# Antibody Fv variants against a winged helix protein

The target was a winged helix DNA-binding domain-containing protein from Actinomycetes.

Target sequence (residues cited without a prefix): MIPFGARLIGQTEKSLNALLATVLADSGLTGEQWVALRLTGLFDGGGDLAAHIRDRARFSDPGPLLAALADRGLVRADRLTGEGRAFLDRTGRRIDALTAPVWERVSPDDAAGAERALNAVLDGTRAVLAAGPARGATTGA

Starting Fv (heavy chain HC and light chain LC, each numbered sequentially): VH: QITLKESGPTLVKPTQTLTLTCTVSGFSLTRYDVHWIRQPPGKALEWLGVINLIGFKVYNAAFMSRLTITKDNSKNQVVLTMNNMDPVDTATYYCARVLFLSLAFEYWGQGTLVTVSS VL: DIQMTQSPSSLSASVGDRVTITCKASQDIYDDFAWYQQKPGKAPKLLIYDASTRATGVPDRFSGSGYGTDFTFTISSLQPEDIATYFCQQTFLLPFTFGQGTKLEIK

Computed backbone of the complex, before any changes:
Amino acid sequence: MIPFGARLIGQTEKSLNALLATVLADSGLTGEQWVALRLTGLFDGGGDLAAHIRDRARFSDPGPLLAALADRGLVRADRLTGEGRAFLDRTGRRIDALTAPVWERVSPDDAAGAERALNAVLDGTRAVLAAGPARGATTGA
Amino acid sequence: QITLKESGPTLVKPTQTLTLTCTVSGFSLTRYDVHWIRQPPGKALEWLGVINLIGFKVYNAAFMSRLTITKDNSKNQVVLTMNNMDPVDTATYYCARVLFLSLAFEYWGQGTLVTVSS
Amino acid sequence: DIQMTQSPSSLSASVGDRVTITCKASQDIYDDFAWYQQKPGKAPKLLIYDASTRATGVPDRFSGSGYGTDFTFTISSLQPEDIATYFCQQTFLLPFTFGQGTKLEIK
């Protein structure tokens, strides 16, 4: 039994990524490209798409991922193309079909508790990162 | 022009290992996956496995104890290895690539008939 | 694995006839579905993908329909060059699985 914390979250994320890779094996996209595509679909145009992806997925350099998606005709002008939306929808339902038995093992009460806890961790980590190394003593603002 | 071509032995003895090479042209193995599919004479196609653009592999569970798929992006080659061949494995072996964005097979090699007999 | 059940196993029809072949999936596969033509000694040729979209260069007489579990392939006016085996595929989950085929003869 792994207790709640960074190790459990990290191992869960890695396990879900391995499962995702089995769906993506025949799609021609990497897992990182898939995440970038999904986040582009959620992007409402307010600001910089690359910064949005960096913030949400913590990729150090989303530029090459977005270029690959654009080269494949899935993204244009920081938005999904019609083909990009179709691909997102088709792959999404394949992922849902594969993962449904995993989620069904979790009771509604446990799922609600996990949602609260994980969002609190996300909010906390974002706050710490926003306060980051902006305290360079010699360079002052 | 997109092409795929299977090469390797056409006759294999029971218990031997089959090695087939798919050589591709007109697309990059860093951008598109190649699948292996076989067809026993007079029977339905059977999907064997795939290796994706980053080298991740998925095998049909019915064959996975005997299958290995590898690739060399610089040589444009995808290699199927199947151990412990049996007469029931007699089939035409194809390599194939899906359409972009759909998982239907638009591009097929010509196929190679592999006969397993003593 | 998703089982694909195709019918009929063989079919004989005249030039100009309407030909219909059906395929049933053992579970919901939405429209993740394809039809192929295969002539003796040749690799399969994709005719229809996503249940109803004709592949490039495929004549208008070939069409497909269906969603969920029940799919239909139609040749509106049979031509002499349409002698082949036709088979379906689900493209929803690995391992991809195929129907056993319908052998079409012209007489």

All structures and outcomes here were computed predictions, and none was measured in a laboratory.

Variant 1. HC p.His35Tyr, LC p.Tyr30Gln and LC p.Asp31Gln replaced, respectively, a contact with Asp26, a ring against Arg93, and salt bridges to Arg90 and Arg93. Predicted binding was weaker than for the starting design. No reliable pose emerged, though losing charge and packing beside the arginines may have contributed.

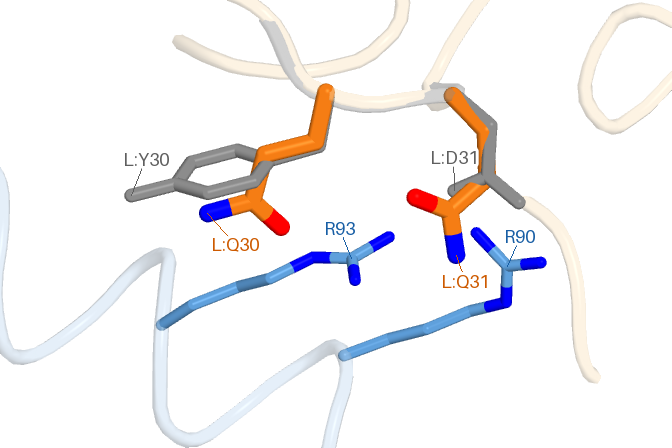
LC p.Asp31Gln and LC p.Tyr30Gln overlaid on the earlier pose near Arg90 and Arg93, with old side chains gray, new ones orange and target residues blue. Only one of the repeated predictions is pictured each time, with dashes for its possible hydrogen bonds; only those that persist from model to model count as bonds in the text.

Variant 2. HC p.Asn52Asp, HC p.Phe100Glu and LC p.Asp32Gln changed residues that had touched Ala25, lain against Arg72 and Leu74, and paired with Arg90 and Arg93. Predicted affinity fell. The binder could not be placed confidently; a carboxylate was plausibly a poor neighbor for nonpolar Leu74.

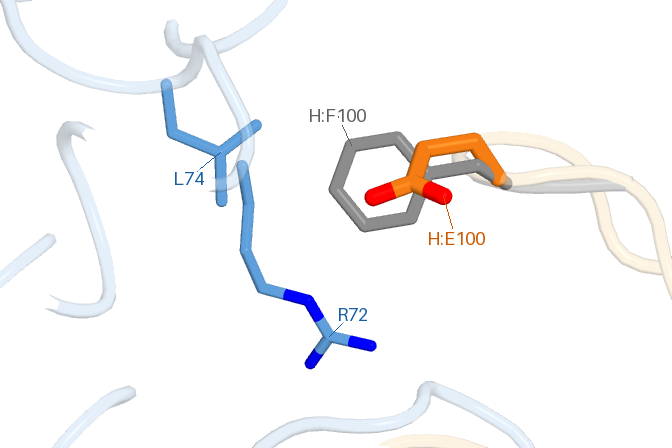
HC p.Phe100Glu overlaid on the earlier pose, with Arg72 and Leu74.

Variant 3. HC p.Phe56Met, LC p.Tyr30Asn and LC p.Phe92Leu removed rings that had rested on Ala21 and Thr22, on Arg93, and across Arg93, Arg94 and Ala97. The variant came out behind in the prediction. Its pose was uncertain, but flat rings may have covered these helical surfaces better.

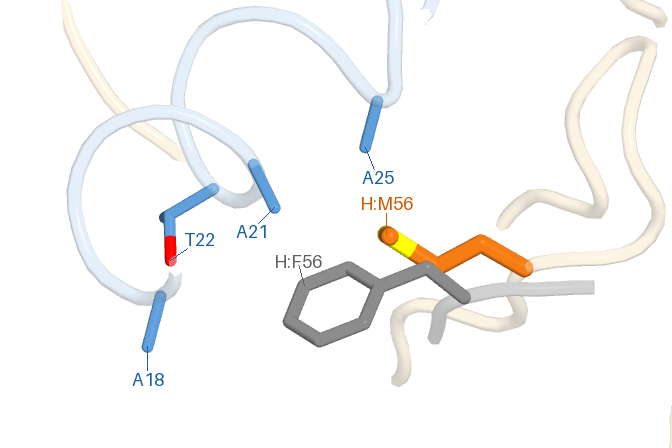
HC p.Phe56Met with Ala18, Ala21, Thr22 and Ala25.

Variant 4. The edits were HC p.Leu101Gly, LC p.Asp32Glu and LC p.Phe96Lys. The leucine had contacted Leu74, Glu83 and Phe87, the aspartate had paired with Arg90 and Arg93, and the phenylalanine had grazed Asp26. Predicted affinity rose sharply, making this the current lead. LC Lys96 formed a salt bridge with Asp26, the longer LC Glu32 bridged Arg93 and Arg94, and HC Gly101 made little contact. HC Tyr32 and HC Asn52 gained hydrogen bonds to Arg72 and the Ala25 backbone, respectively. Better charge pairing was a likely contributor, though no edit was tested alone.

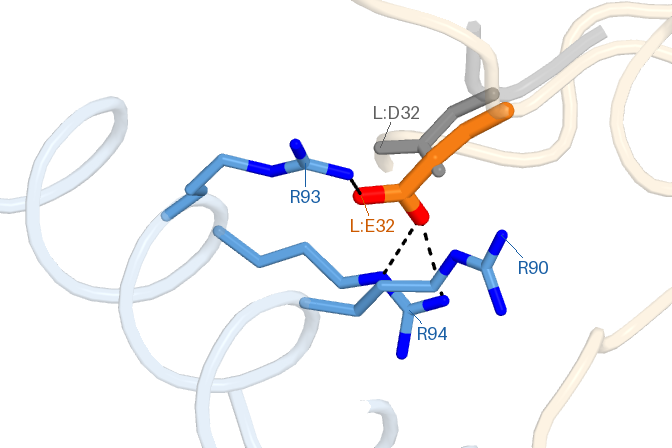
LC p.Asp32Glu with Arg90, Arg93 and Arg94.

Variant 5. HC p.Arg31Glu reversed a CDR-H1 charge paired with Asp71, while LC p.Tyr30Glu and LC p.Leu93Val replaced residues lying on Arg93 and Arg94. Predicted binding was much weaker. HC Glu31 kept a backbone hydrogen bond to Arg72 but lost Asp71, and LC Val93 touched Leu98. LC Glu30 bridged Arg93 as LC Asp31 and LC Glu32 lost their bridges to it, suggesting that the acids competed.

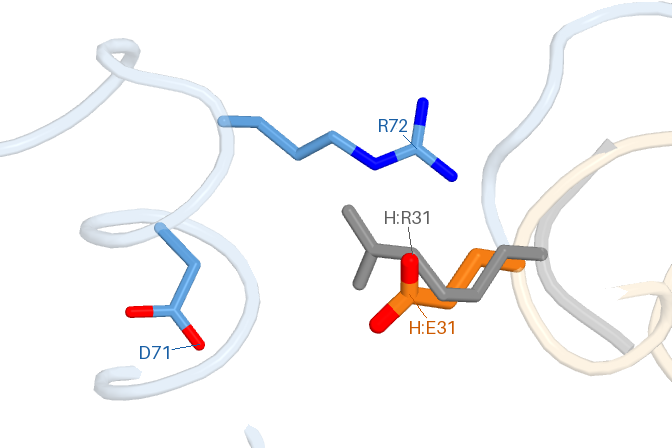
HC p.Arg31Glu with Asp71 and Arg72.

Variant 6. HC p.Leu53Phe, LC p.Leu93Ile and LC p.Lys96Arg altered residues that had covered Gly28 to Thr30, touched Arg94, and paired with Asp26. The set was predicted to be deleterious. HC Phe53 and LC Arg96 kept the same partners, whereas LC Ile93 had no stable contact. Branching near the backbone, shared with valine, may have suited Arg94 poorly.

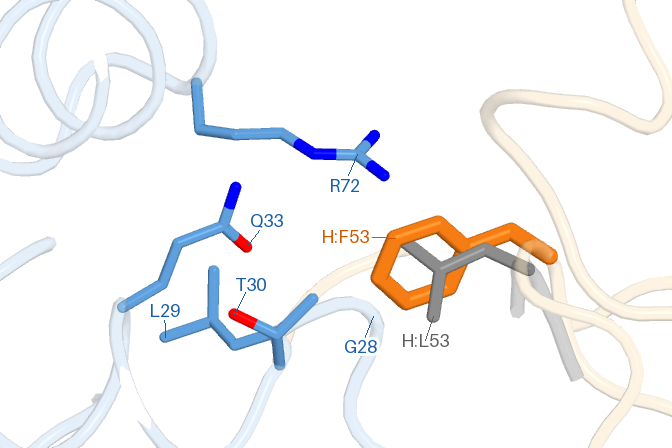
HC p.Leu53Phe with Gly28, Leu29 and Thr30.

Variant 7. HC p.His35Trp enlarged a residue that had grazed Asp26, HC p.Phe100Val removed a ring contacting Gly28, Leu29, Arg72, Leu74 and Phe87, and LC p.Phe92Tyr altered one on Arg93, Arg94 and Ala97. Predicted affinity fell steeply. No dependable pose was available to explain this, although valine was probably too short to span the same patch.

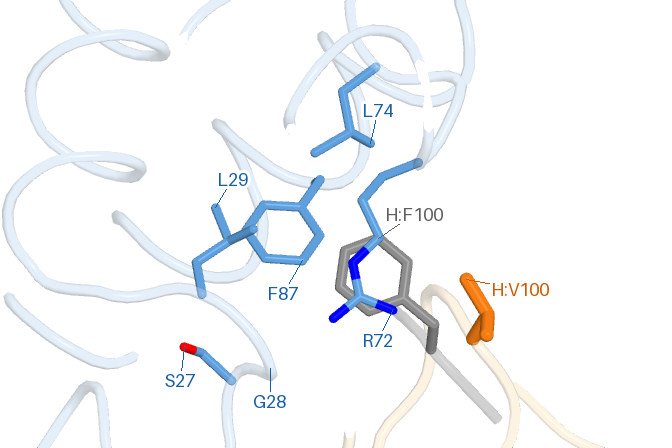
HC p.Phe100Val overlaid on the earlier pose, with Gly28, Arg72, Leu74 and Phe87.

Variant 8. HC p.Asp33Asn, HC p.Phe56Trp and HC p.Val58Leu changed residues facing Ala21, Thr22, Ala25 and Asp26, and LC p.Asp50Glu lengthened a partner of Arg90. The prediction put this behind the current lead. HC Asn33 hydrogen-bonded to the Ala25 backbone, HC Trp56 retained only Ala21, HC Leu58 met Thr22, and LC Glu50 kept its bridge. Lost hydrogen bonds from HC Tyr32 and HC Asn52 may have outweighed the gains.

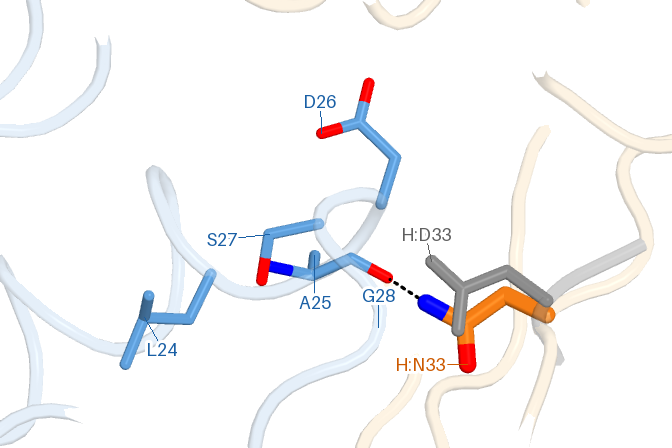
HC p.Asp33Asn with Ala25, Asp26 and their neighbors.

Variant 9. HC p.Tyr32Leu, HC p.Asp33Phe and HC p.Ile54Leu replaced a hydrogen bond partner of Arg72, a contact with Asp26, and a glancing contact with Thr30. Together they were predicted to be strongly deleterious. HC Phe33 lay on Ala25, Asp26 and Gly28, and HC Leu54 on Thr30. That packing apparently could not offset the hydrogen bonds lost at HC positions 32 and 52.

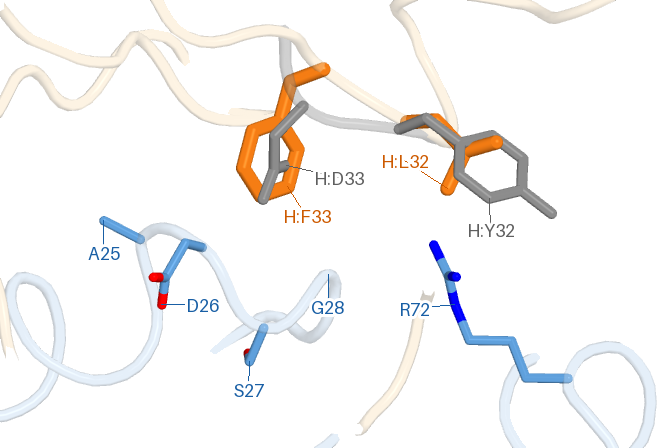
HC p.Asp33Phe and HC p.Tyr32Leu with Ala25, Asp26, Gly28 and Arg72.

Variant 10. HC p.Asp33Ser and HC p.Leu103Thr changed neighbors of Asp26, the latter also touching Arg94. HC p.Phe100Gln and LC p.Phe92Leu removed rings from the Leu74 patch and the Arg93 helix. The variant came out far behind in the prediction. HC Ser33 and HC Thr103 hydrogen-bonded to the Ala25 backbone and Arg94, respectively, but HC Gln100 only brushed Arg72 and LC Leu92 lost Arg93. The polar contacts seemed a poor trade for aromatic packing.

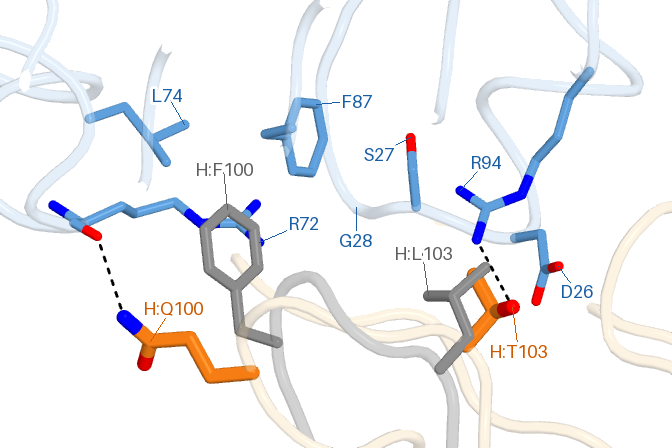
HC p.Phe100Gln and HC p.Leu103Thr with Asp26, Arg72, Leu74, Phe87 and Arg94.

Variant 11. HC p.Asp33Ala removed an acid lying against Asp26, and LC p.Asp31Gln one paired with Arg90 and Arg93. LC p.Phe33Leu changed a residue without steady target contact, and LC p.Thr91Asn one that had skimmed Arg94. Predicted binding was stronger, and this became the current lead. HC Ala33 and LC Leu33 made little or no contact, LC Gln31 hydrogen-bonded to Arg93, and LC Asn91 made a backbone hydrogen bond to Arg94. LC Glu32 also gained a bridge to Arg90. Less repulsion at Asp26 may have helped, but removing that acid had not sufficed in variants 8 to 10.

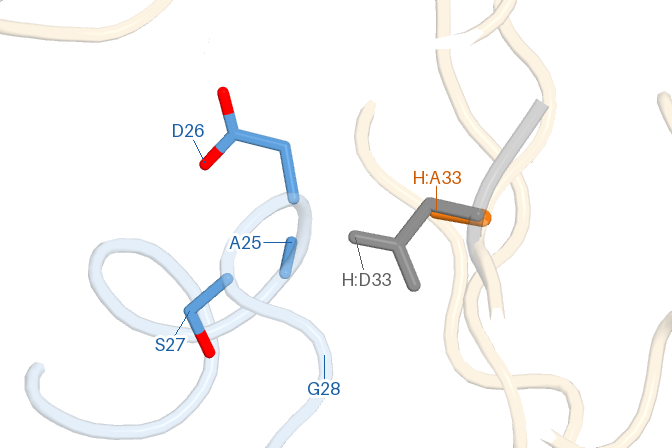
HC p.Asp33Ala with Ala25, Asp26, Ser27 and Gly28.

Variant 12. HC p.Phe100Leu replaced the ring on Gly28, Arg72, Leu74 and Phe87. HC p.Gly101Leu and LC p.Gln31Asp restored starting residues where glycine had brushed Phe87 and Arg90 and glutamine had bonded to Arg93. Predicted affinity fell. HC Leu101 reached Glu83 and Phe87, and LC Asp31 regained its bridges, but HC Leu100 touched only Ser27 and Arg72. Losing the ring's reach, along with hydrogen bonds from HC Tyr32 and LC Asn91, was a plausible cause.

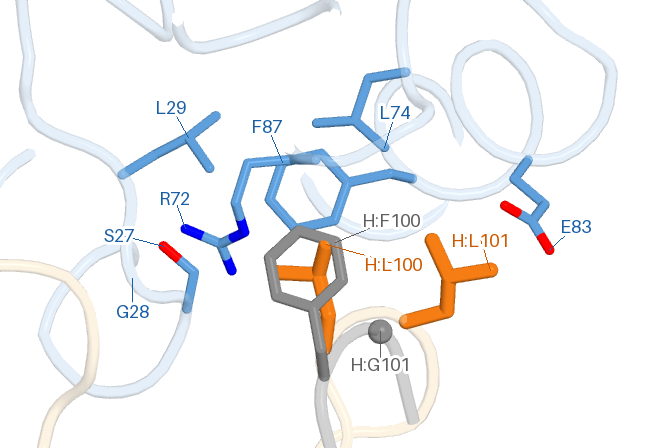
HC p.Phe100Leu and HC p.Gly101Leu with Arg72, Leu74, Glu83 and Phe87.

Variant 13. HC p.Asn52Trp and HC p.Phe100Gln changed contacts with Ala25 and the Leu74 patch. LC p.Glu32Tyr removed the acid bridging Arg90 and Arg94, and LC p.Lys96His the partner of Asp26. Binding was predicted to be far weaker. The pose changed: HC Trp52 met Ala100, Trp103 and Glu104, HC Gln100 met Ser107, LC Tyr32 met Arg105, and LC His96 had no stable partner. Too many anchors had probably gone at once.

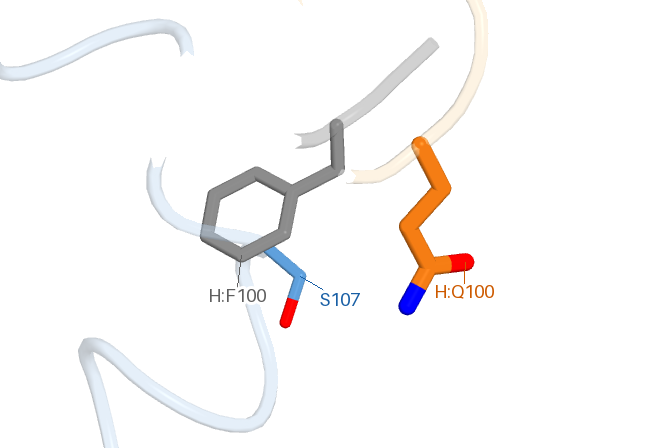
HC p.Phe100Gln near Ser107, with the old binder overlaid on the new pose.

Variant 14. HC p.Gly101Asp, HC p.Leu103Asn and LC p.Glu32Asn replaced residues that had skimmed Phe87 and Arg90, rested on Asp26, and bridged Arg90 and Arg94. The prediction placed this far behind the current lead. HC Asp101 made a backbone hydrogen bond to Arg90, HC Asn103 made only faint contacts, and LC Asn32 hydrogen-bonded to Arg90. A short neutral amide likely could not replace the glutamate's salt bridges.

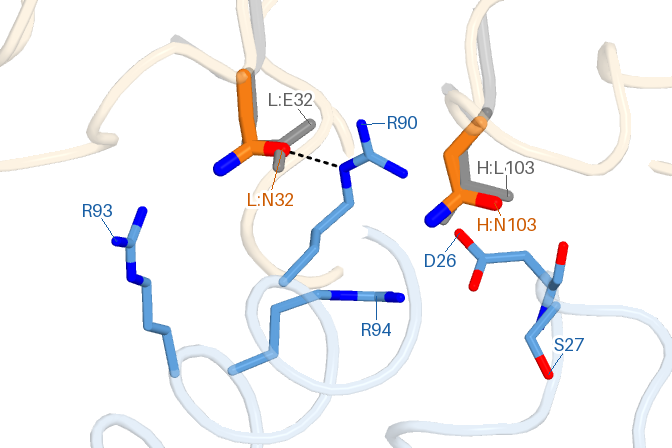
LC p.Glu32Asn and HC p.Leu103Asn with Asp26, Arg90 and Arg94.

Variant 15. HC p.Arg31Lys, HC p.Tyr32Asn and HC p.Phe100Leu all changed residues touching Arg72; the arginine had also paired with Asp71. The combination was predicted to be deleterious. HC Lys31 only grazed Gly28 and Asp71, HC Asn32 lost steady contact, and HC Leu100 kept Arg72 alone. Reach and shape seemed to matter even where charge was conserved.

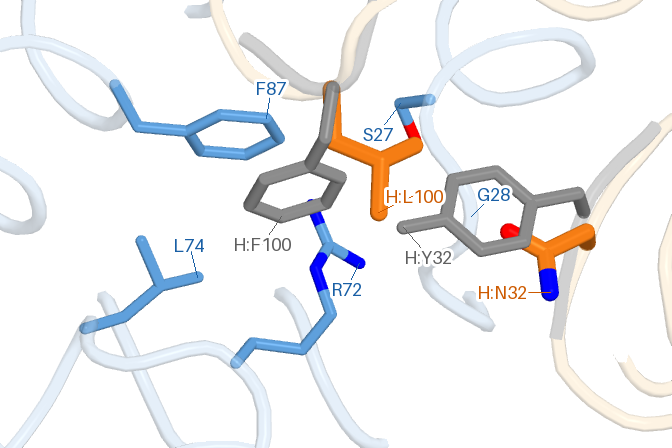
HC p.Phe100Leu and HC p.Tyr32Asn with Arg72, Leu74 and Phe87.

Variant 16. HC p.Asn52His, HC p.Leu103Asp and LC p.Gln31Asp altered the partners of Ala25, Asp26 and Arg93, respectively. Predicted binding was weaker. HC His52 added hydrogen bonds to the Leu24 and Leu29 backbone, LC Asp31 bridged Arg93, and HC Asp103 bridged Arg94. However, HC Asp103 also sat near Asp26, where repulsion may have outweighed those gains.

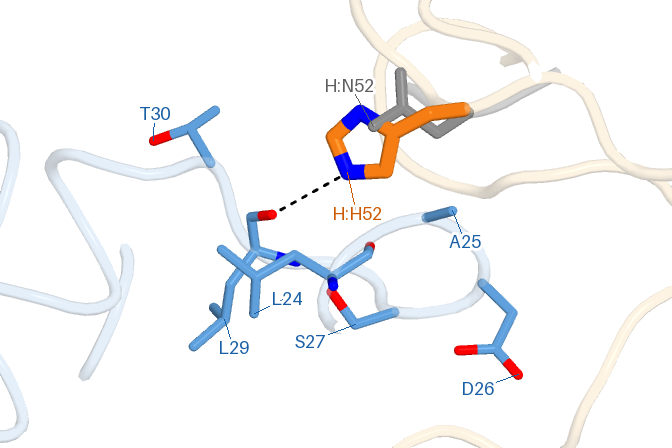
HC p.Asn52His with Leu24, Ala25 and Leu29.

Variant 11 was the best overall, far ahead of the start in the prediction and with a confidently modelled interface. It carried HC p.Asp33Ala, HC p.Leu101Gly, LC p.Asp31Gln, LC p.Asp32Glu, LC p.Phe33Leu, LC p.Thr91Asn and LC p.Phe96Lys.

Final sequence: VH: QITLKESGPTLVKPTQTLTLTCTVSGFSLTRYAVHWIRQPPGKALEWLGVINLIGFKVYNAAFMSRLTITKDNSKNQVVLTMNNMDPVDTATYYCARVLFGSLAFEYWGQGTLVTVSS VL: DIQMTQSPSSLSASVGDRVTITCKASQDIYQELAWYQQKPGKAPKLLIYDASTRATGVPDRFSGSGYGTDFTFTISSLQPEDIATYFCQQNFLLPKTFGQGTKLEIK

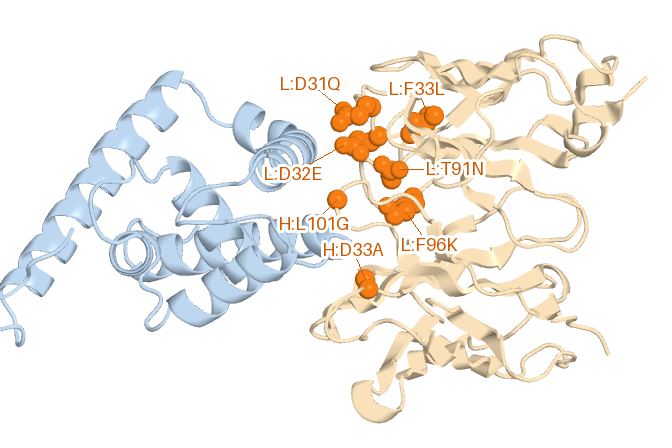
The final complex, with the target pale blue, the binder pale orange and side chains that differ from the start as orange spheres.

The predictions favored well-placed charges and broad aromatic contacts, although grouped edits left each position's role an inference. The target's Arg90, Arg93 and Arg94 were best met by acids at LC Glu32 and LC Asp50, hydrogen bonds from LC Gln31 and LC Asn91, and packing from LC Tyr30, LC Phe92 and LC Leu93. Around Asp26, the favored arrangement was positive LC Lys96, nonpolar HC Leu103 and small, neutral HC Ala33.

The patch formed by Gly28, Arg72, Leu74 and Phe87 favored the ring of HC Phe100 beside a minimal HC Gly101; every variant replacing that ring came out behind. HC Arg31 and HC Tyr32 supplied long polar side chains for Asp71 and Arg72, while HC Phe56 covered Ala21 and Thr22. The predictions disfavored sets that removed contacting rings, neutralized LC position 32, crowded acids around Arg93 or added one beside Asp26, even when new contacts formed.